# Editing a minibinder against an Odoribacter RNA polymerase sigma-70 factor

One leucine near the target's C-terminus meets both long helices of the binder, in the midst of a hydrophobic stretch edged by basic residues. The target is an RNA polymerase sigma-70 factor from Odoribacter, possibly one domain of it, and the binder has 70 residues. Every structure and binding effect described here is computed, not measured.

Target sequence: MTFFEGLYRDYFTRTLFFAQQYLPDPEEAREIAQETFVTLWEKRTEIRPDLSVQAFILTIAKHKCLNVLRKKIAEQKYSDSLTARETMANYLALSDETFDTVQMQELEQLIGQALSELPEKTRIIYKMSRDQEMTYEEIAQEIDLSVKSVEYHMTKALAHMRYKLKDYLILLCFGLIPLLT

Starting design: MIFDDDDDEEIIVELAKIFKRAFIKAIDSVSDDDDDDDGDLIIYYKLKKYLFFFRYLIFYVTGDDDFFFR

A model of the two together, with the target as the first chain:
Amino acid sequence: MTFFEGLYRDYFTRTLFFAQQYLPDPEEAREIAQETFVTLWEKRTEIRPDLSVQAFILTIAKHKCLNVLRKKIAEQKYSDSLTARETMANYLALSDETFDTVQMQELEQLIGQALSELPEKTRIIYKMSRDQEMTYEEIAQEIDLSVKSVEYHMTKALAHMRYKLKDYLILLCFGLIPLLT
Amino acid sequence: MIFDDDDDEEIIVELAKIFKRAFIKAIDSVSDDDDDDDGDLIIYYKLKKYLFFFRYLIFYVTGDDDFFFR
């Protein structure tokens, strides 16, 4: 398996998830995720394994989503539907530098550090569930464990991730307070 | 603290409820009024941005991200 094939396996699902947050049409979101990896292949010599590769990938995906959203805004300029408002809100959210590439890089570094602290077997099982979208039954078959053993590893991984990420989640809620008052 | 995941899970569940209520309230606010100004749109897109980062992190700490929106 090549380094690039490993990146695709590990990051495609998260890239698709990102695109789906801003492009409600599932086929458009999938196309953008696929095009992101075509562009990633073209830029493969610029990839640094010691830096947040996910942030680099999401920067590519962000630019592609913005292009789609710009076109939709132009197409919807005479509409005041919830779809047109959602399109504009998604465009503004992606354009806003408040949550820029640097913040995404910091977040991905925190996630990467938390994952590196897991025992190797637990980390592999967690990534199969989260990154490859495998059911626990599929994971159990792939690595020759019982479903109960897979559940045990996932319980441990999720508890660790909660512990490591809870403060950041709390900080996001503090950012929410001014918007509601 | 690292030995008591039940407290961490409860904190995350309560944060998710707060985000869900805030987002529903903001959608209702925007969809109810035809004389909306730039302030409502600005609040809506900023909420979308915070929601993205929250859901992105929640993906890593739960097995079910549907928990937040249906």
């Amino acid at each position: 398996m090549t380094f690039f094939e490993g990146l695709y396996r590990d990051y495609f699902t998260r890239t698709l998830f990102f695109a789906q947050q801003y492009l409600p049409d599932p086929e458009e979101a999938r196309e953008i995720a696929q095009e992101t990896f075509v562009t990633l292949w073209e830029k493969r010599t610029e990839i640094r394994p010691d830096l947040s590769v996910q942030a680099f990938i999401l920067t590519i995906a962000k630019h592609k989503c913005l292009n789609v959203l710009r076109k939709k805004i132009a197409e919807q300029k005479y509409s005041d539907s919830l779809t047109a408002r959602e399109t504009m809100a998604n465009y503004l959210a992606l354009s806003d530098e408040t949550f820029d590439t640097v913040q995404m890089q910091e977040l991905e570094q925190l996630i990467g550090q938390a994952l590196s602290e897991l025992p190797e077997k637990t980390r592999i099982i967690y990534k199969m569930s989260r990154d490859q979208e495998m059911t626990y039954e599929e994971i159990a078959q792939e690595i020759d464990l019982s479903v109960k053993s897979v559940e045990y590893h996932m319980t441990k991984a999720l508890a660790h991730m909660r512990y490591k990420l809870k403060d950041y989640l709390i900080l996001l809620c503090f950012g929410l307070i001014p918007l509601l008052t | 603290m690292i030995f008591d995941d039940d407290d961490d899970e409860e904190i995350i569940v309560e944060l998710a409820k707060i985000f869900k209520r805030a987002f529903i309230k903001a959608i209702d606010s925007v969809s109810d009024d035809d004389d909306d100004d730039d302030g409502d749109l600005i609040i809506y897109y900023k909420l979308k941005k915070y929601l993205f980062f929250f859901r992105y992190l929640i993906f890593y700490v739960t097995g079910d991200d549907d928990f937040f929106f249906r």

That leucine is the target's L169. Binder helix 1 follows the target from A159 to L180, while helix 2 runs from around target A89 past M104 to R130. Each variant is made from the best design so far, initially the starting design.

## E to Q at position 9, Y to D at position 60

Binder E9 rests against target R162. Binder Y60 hydrogen-bonds to target R14 and touches I111 and Y126. With these edits, the binder is predicted to bind less readily, and both are dropped. No reliable pose emerges, but aspartate may be too short to replace the ring and may repel the target's nearby D131.

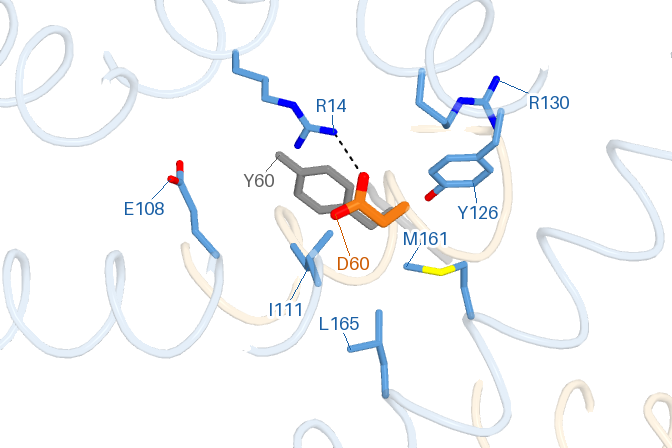
Y to D at position 60, with the old side chain gray, the new one orange, and target residues including R14, I111 and Y126 blue. These views use one predicted model apiece and draw its polar contacts as dashes; only those that persist from model to model count as bonds in the text.

## F to D at position 19, F to L at positions 52 and 53

Binder F19 lies on target L172, C173 and L176, while binder F52 and F53 flank target M104. The edits make for a far worse predicted binder and are discarded. The complex cannot be modelled with confidence. Burying a charge at position 19 is a likely cost, though the smaller leucines could also leave gaps.

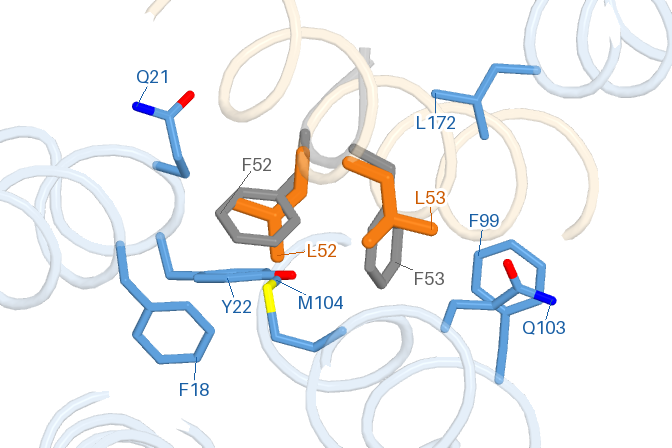
F to L at positions 52 and 53, beside target F18, F99, M104 and L172.

## L to M at position 15, T to Q at position 62

Binder L15 touches target L169, I170 and C173, and binder T62 bonds through its backbone to target R130. Swapping in these residues leaves predicted binding about the same, so neither is kept. M15 retains target I170 and C173, and Q62 preserves the backbone hydrogen bond, which probably depends little on the side chain.

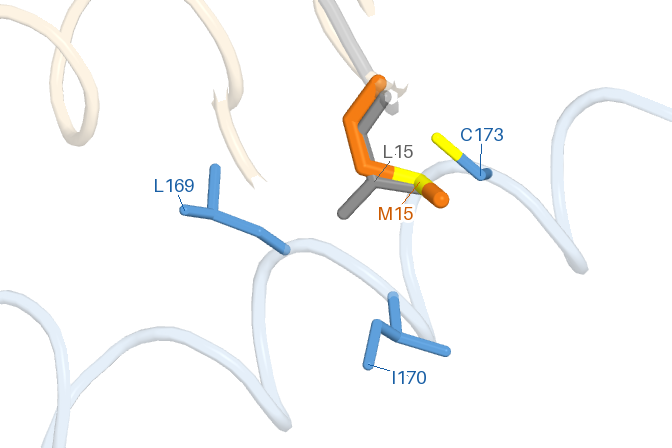
L to M at position 15, with target L169, I170 and C173.

## F to D at position 19, Y to R at position 45

Binder F19 occupies the hydrophobic patch around target C173, and binder Y45 covers target L92, A93 and D96. The binder is now expected to bind far less readily, and the edits are set aside. There is no dependable pose to inspect. Both variants carrying D19 fare badly, which casts suspicion on it without isolating it.

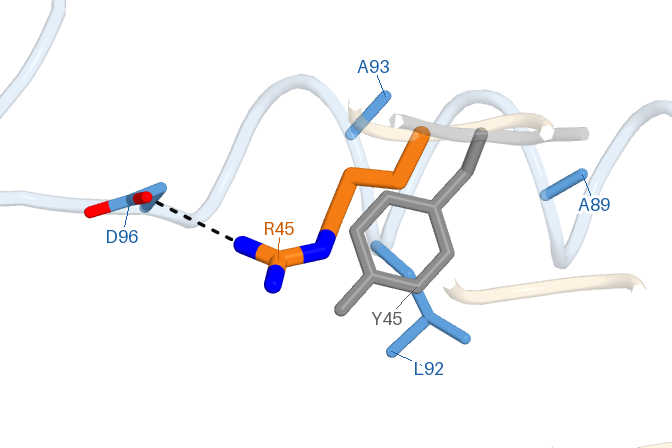
Y to R at position 45, near target L92, A93 and D96.

## F to I at position 53, F to L at position 54

Binder F53 contacts target F99, M104, L107 and L172, while binder F54 meets target L169 and L172. The pair makes for a worse predicted binder and is not kept. Its placement is uncertain, but since both replacements are hydrophobic, ring size or shape probably matters.

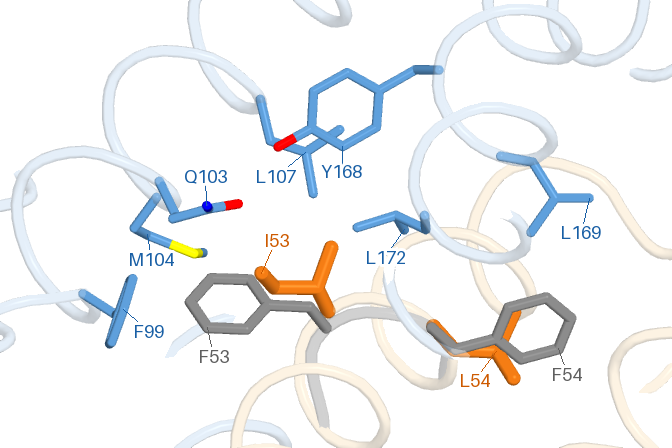
F to I at position 53 and F to L at position 54, among target M104, L169 and L172.

## L to I at position 15, A to L at position 22, R to K at position 55

Binder L15 sits by target I170, binder A22 touches target L176 and L180, and binder R55 hydrogen-bonds to target Q21. These swaps leave a stronger predicted binder, and all three carry forward.

I15 holds target L169 and I170, L22 reaches target C173 and L176, and K55 lies against target F17. Leucine may fill the hydrophobic surface better than alanine, although no single edit can claim the gain.

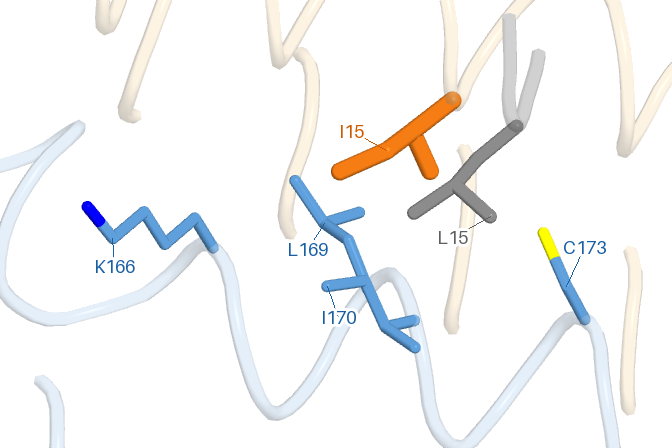
L to I at position 15, beside target K166, L169, I170 and C173.

## I to E at position 11, Y to K at position 45

Binder I11 now has no lasting target contact, and binder Y45 rests on target L92 and A93. So edited, the binder is predicted to bind more readily, and it becomes the best design so far. E11 forms a salt bridge with target K166, and K45 forms one with target D96. Pairing opposite charges plausibly helps at either or both sites.

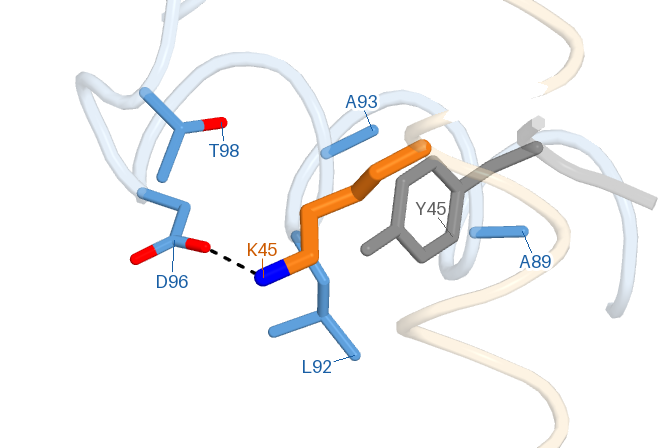
Y to K at position 45, with target L92, A93 and D96.

## E to Y at position 11, L to R at position 22

Binder E11 pairs with target K166, and binder L22 touches target C173, L176 and I177. The edits make for a far worse predicted binder and are dropped. Y11 lies against target K166 and I170 without the salt bridge. R22 hydrogen-bonds to the backbone of target C173, which may not repay placing a charge among hydrophobic side chains.

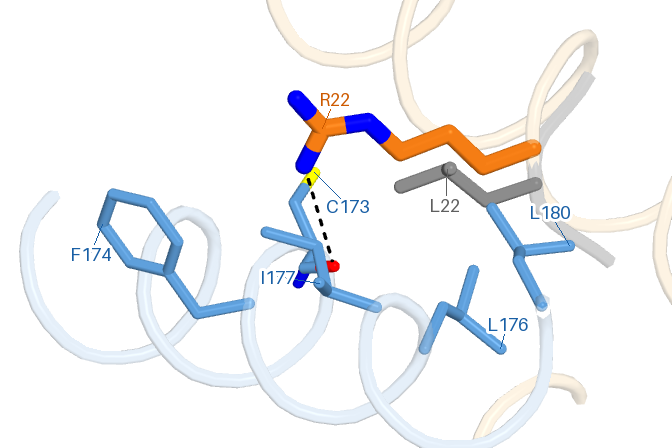
L to R at position 22, among target C173, L176, I177 and L180.

## R to S at position 21, Y to K at position 60

Binder R21 makes no persistent contact, while binder Y60 hydrogen-bonds to target R14 and touches I111 and Y126. Swapping in this pair strengthens predicted binding, and both edits are kept.

S21 also stays off the target. K60 keeps target I111 and the backbone bond to Y126, and adds a salt bridge with D131. A preference for positive charge would fit the earlier aspartate result too, though neither edit is tested alone.

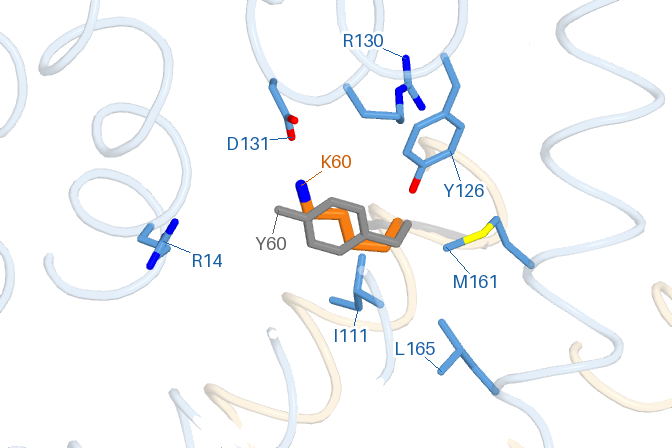
Y to K at position 60, near target R14, I111, Y126 and D131.

## F to M at position 23, L to F at position 47, K to Y at position 55

Binder F23 grazes target L176, binder L47 touches target L179, and binder K55 meets target F17. The binder is now predicted to bind far less readily, so none is retained. The new rings may crowd the interface, but without a trustworthy pose the cause remains open.

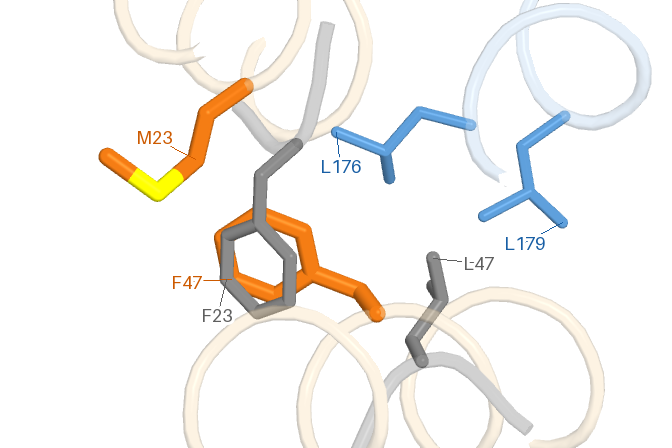
L to F at position 47 and F to M at position 23, with target L176 and L179.

## I to P at position 12, K to P at position 48, K to R at position 55

Binder I12 touches target R162, K166 and L169. Binder K48 hydrogen-bonds to target Q21 and N90, and binder K55 leans on target F17. These edits make for a far worse predicted binder, with no settled pose, and are discarded. Proline lacks the amide hydrogen that helical bonding needs, so the prolines are likelier causes than restoring the original arginine.

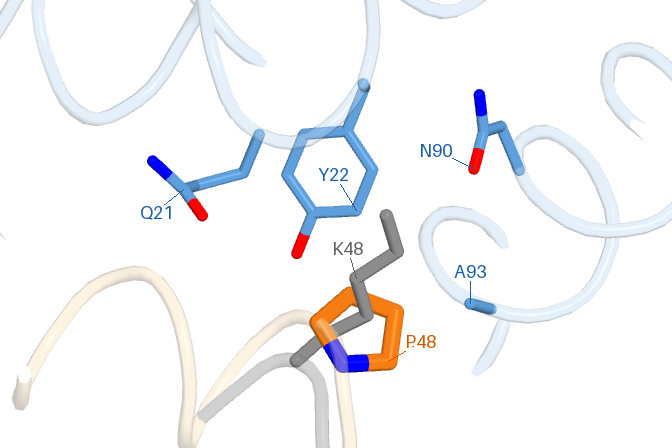
K to P at position 48, beside target Q21, Y22 and N90.

## Y to M at position 50, V to M at position 61

Binder Y50 spans target L172, G175, L176 and L179, while binder V61 meets target M161, R162 and L165. The methionines leave predicted binding far weaker and are dropped. M50 loses target L172 and L179, M61 trades target M161 for L169, and the salt bridges to target K166 vanish. Losing the broad tyrosine ring may be the main cost.

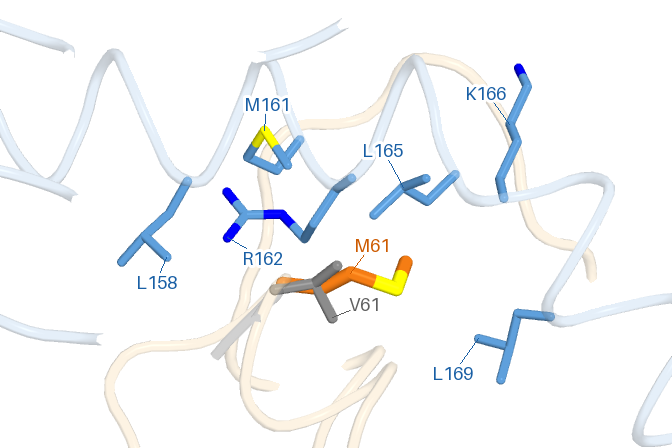
V to M at position 61, with target M161, R162, L165 and L169.

## F to H at position 23, V to M at position 61

Binder F23 only brushes target L176, and binder V61 sits against target M161, R162 and L165. This variant is expected to bind far less readily and is set aside. H23 skims target E86, M61 loses target M161, and helix 1 loses packing against target K166. These changes do not readily explain so large a drop; F23 might support the binder's own fold.

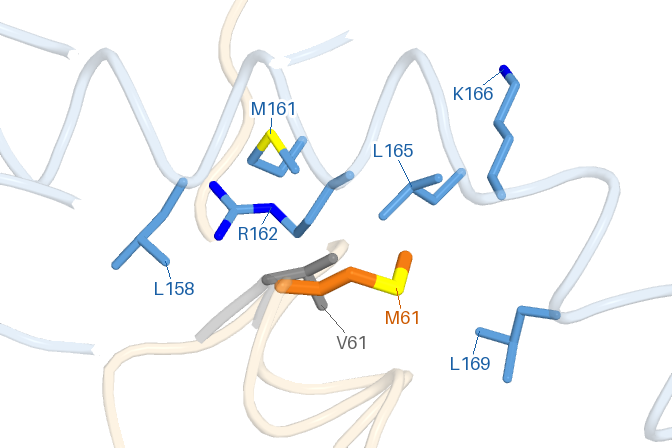
V to M at position 61, near target R162, L165 and K166.

## S to K at position 29, K to F at position 49

Binder S29 has no stable target partner, and binder K49 just reaches target D100. The pair makes for a worse predicted binder and is not kept. Yet K29 gains target L180 and T181, and F49 gains target F99 and Q103. The contacts do not explain the decline.

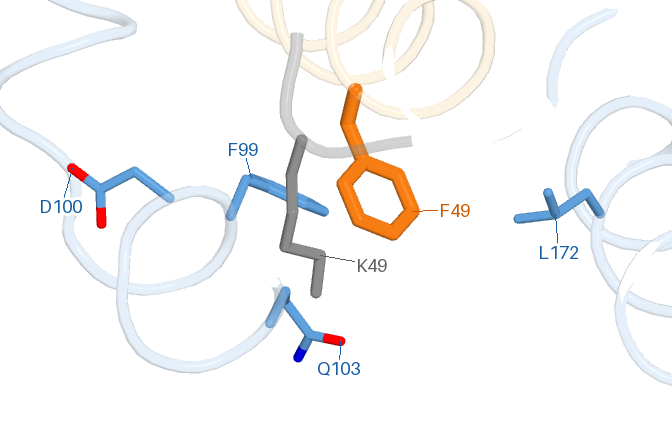
K to F at position 49, beside target F99, D100 and Q103.

## I to L at position 58, V to M at position 61

Binder I58 touches target L169, and binder V61 adjoins target M161, R162 and L165. These swaps leave predicted binding about equal, and the best design so far stands. L58 eases away from target L169, while M61 reaches it and keeps valine's partners. Methionine thus seems tolerable, pointing toward positions 50 and 23 in the earlier drops, unless L58 compensates here.

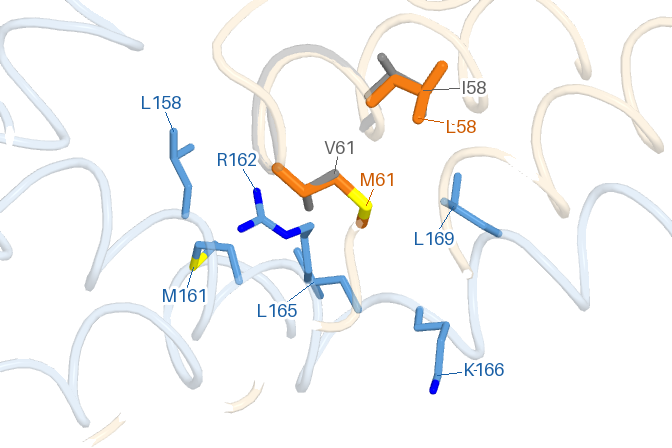
I to L at position 58 and V to M at position 61, with target M161, L165 and L169.

## K to L at position 46, L to R at position 57

Binder K46 touches target L179, and binder L57 nestles among target L107, L165, Y168 and L169. The binder is now predicted to bind far less readily, and the edits are dropped. No convincing pose results. Forcing arginine's charge into a hydrophobic pocket is the likeliest reason.

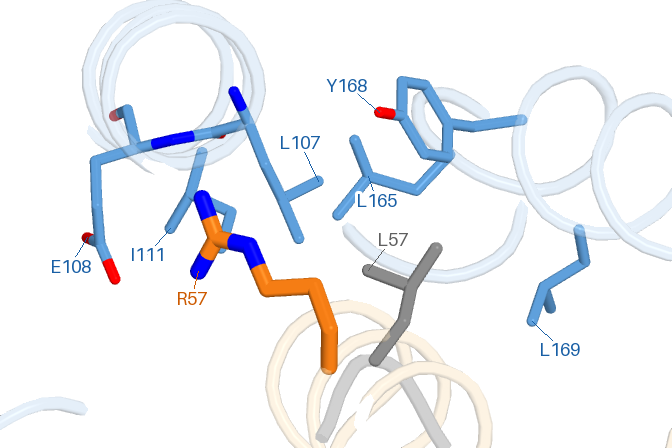
L to R at position 57, laid onto the earlier design's pose, with target L107, L165, Y168 and L169.

## What this target wants from a binder

The best design overall carries E11, I15, S21, L22, K45, K55 and K60. It is predicted to bind far better than the start, with a confidently modelled interface.

Final design: MIFDDDDDEEEIVEIAKIFKSLFIKAIDSVSDDDDDDDGDLIIYKKLKKYLFFFKYLIFKVTGDDDFFFR

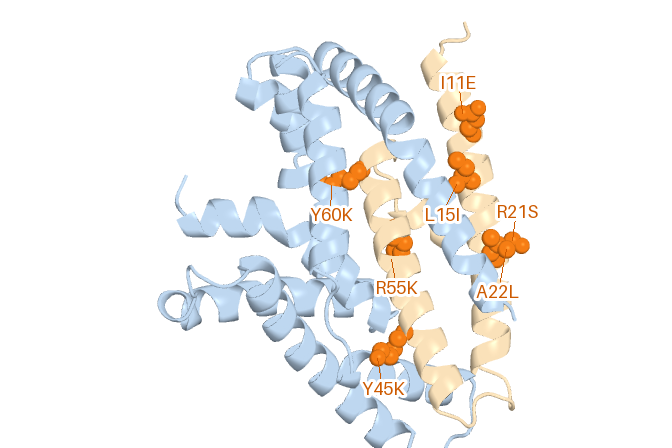
The final complex, with the target pale blue, the binder pale orange, and side chains that differ from the start as orange spheres.

The predictions favor a hydrophobic center. Binder I12, I15, F19 and L22 follow the target surface around L169 to L176. On helix 2, they favor keeping rings at positions 50, 52, 53 and 54, leucine at 57, and a nonpolar side chain at 61.

Around that center, they favor complementary charges: an acid at binder position 11 for target K166, and lysines at 45 and 60 for target D96 and D131.

They argue against charges at binder positions 19, 22 and 57, aspartate at 60, prolines within the helices, and replacing F23 merely because it makes little contact. Because every variant combines edits, each of these preferences remains an inference.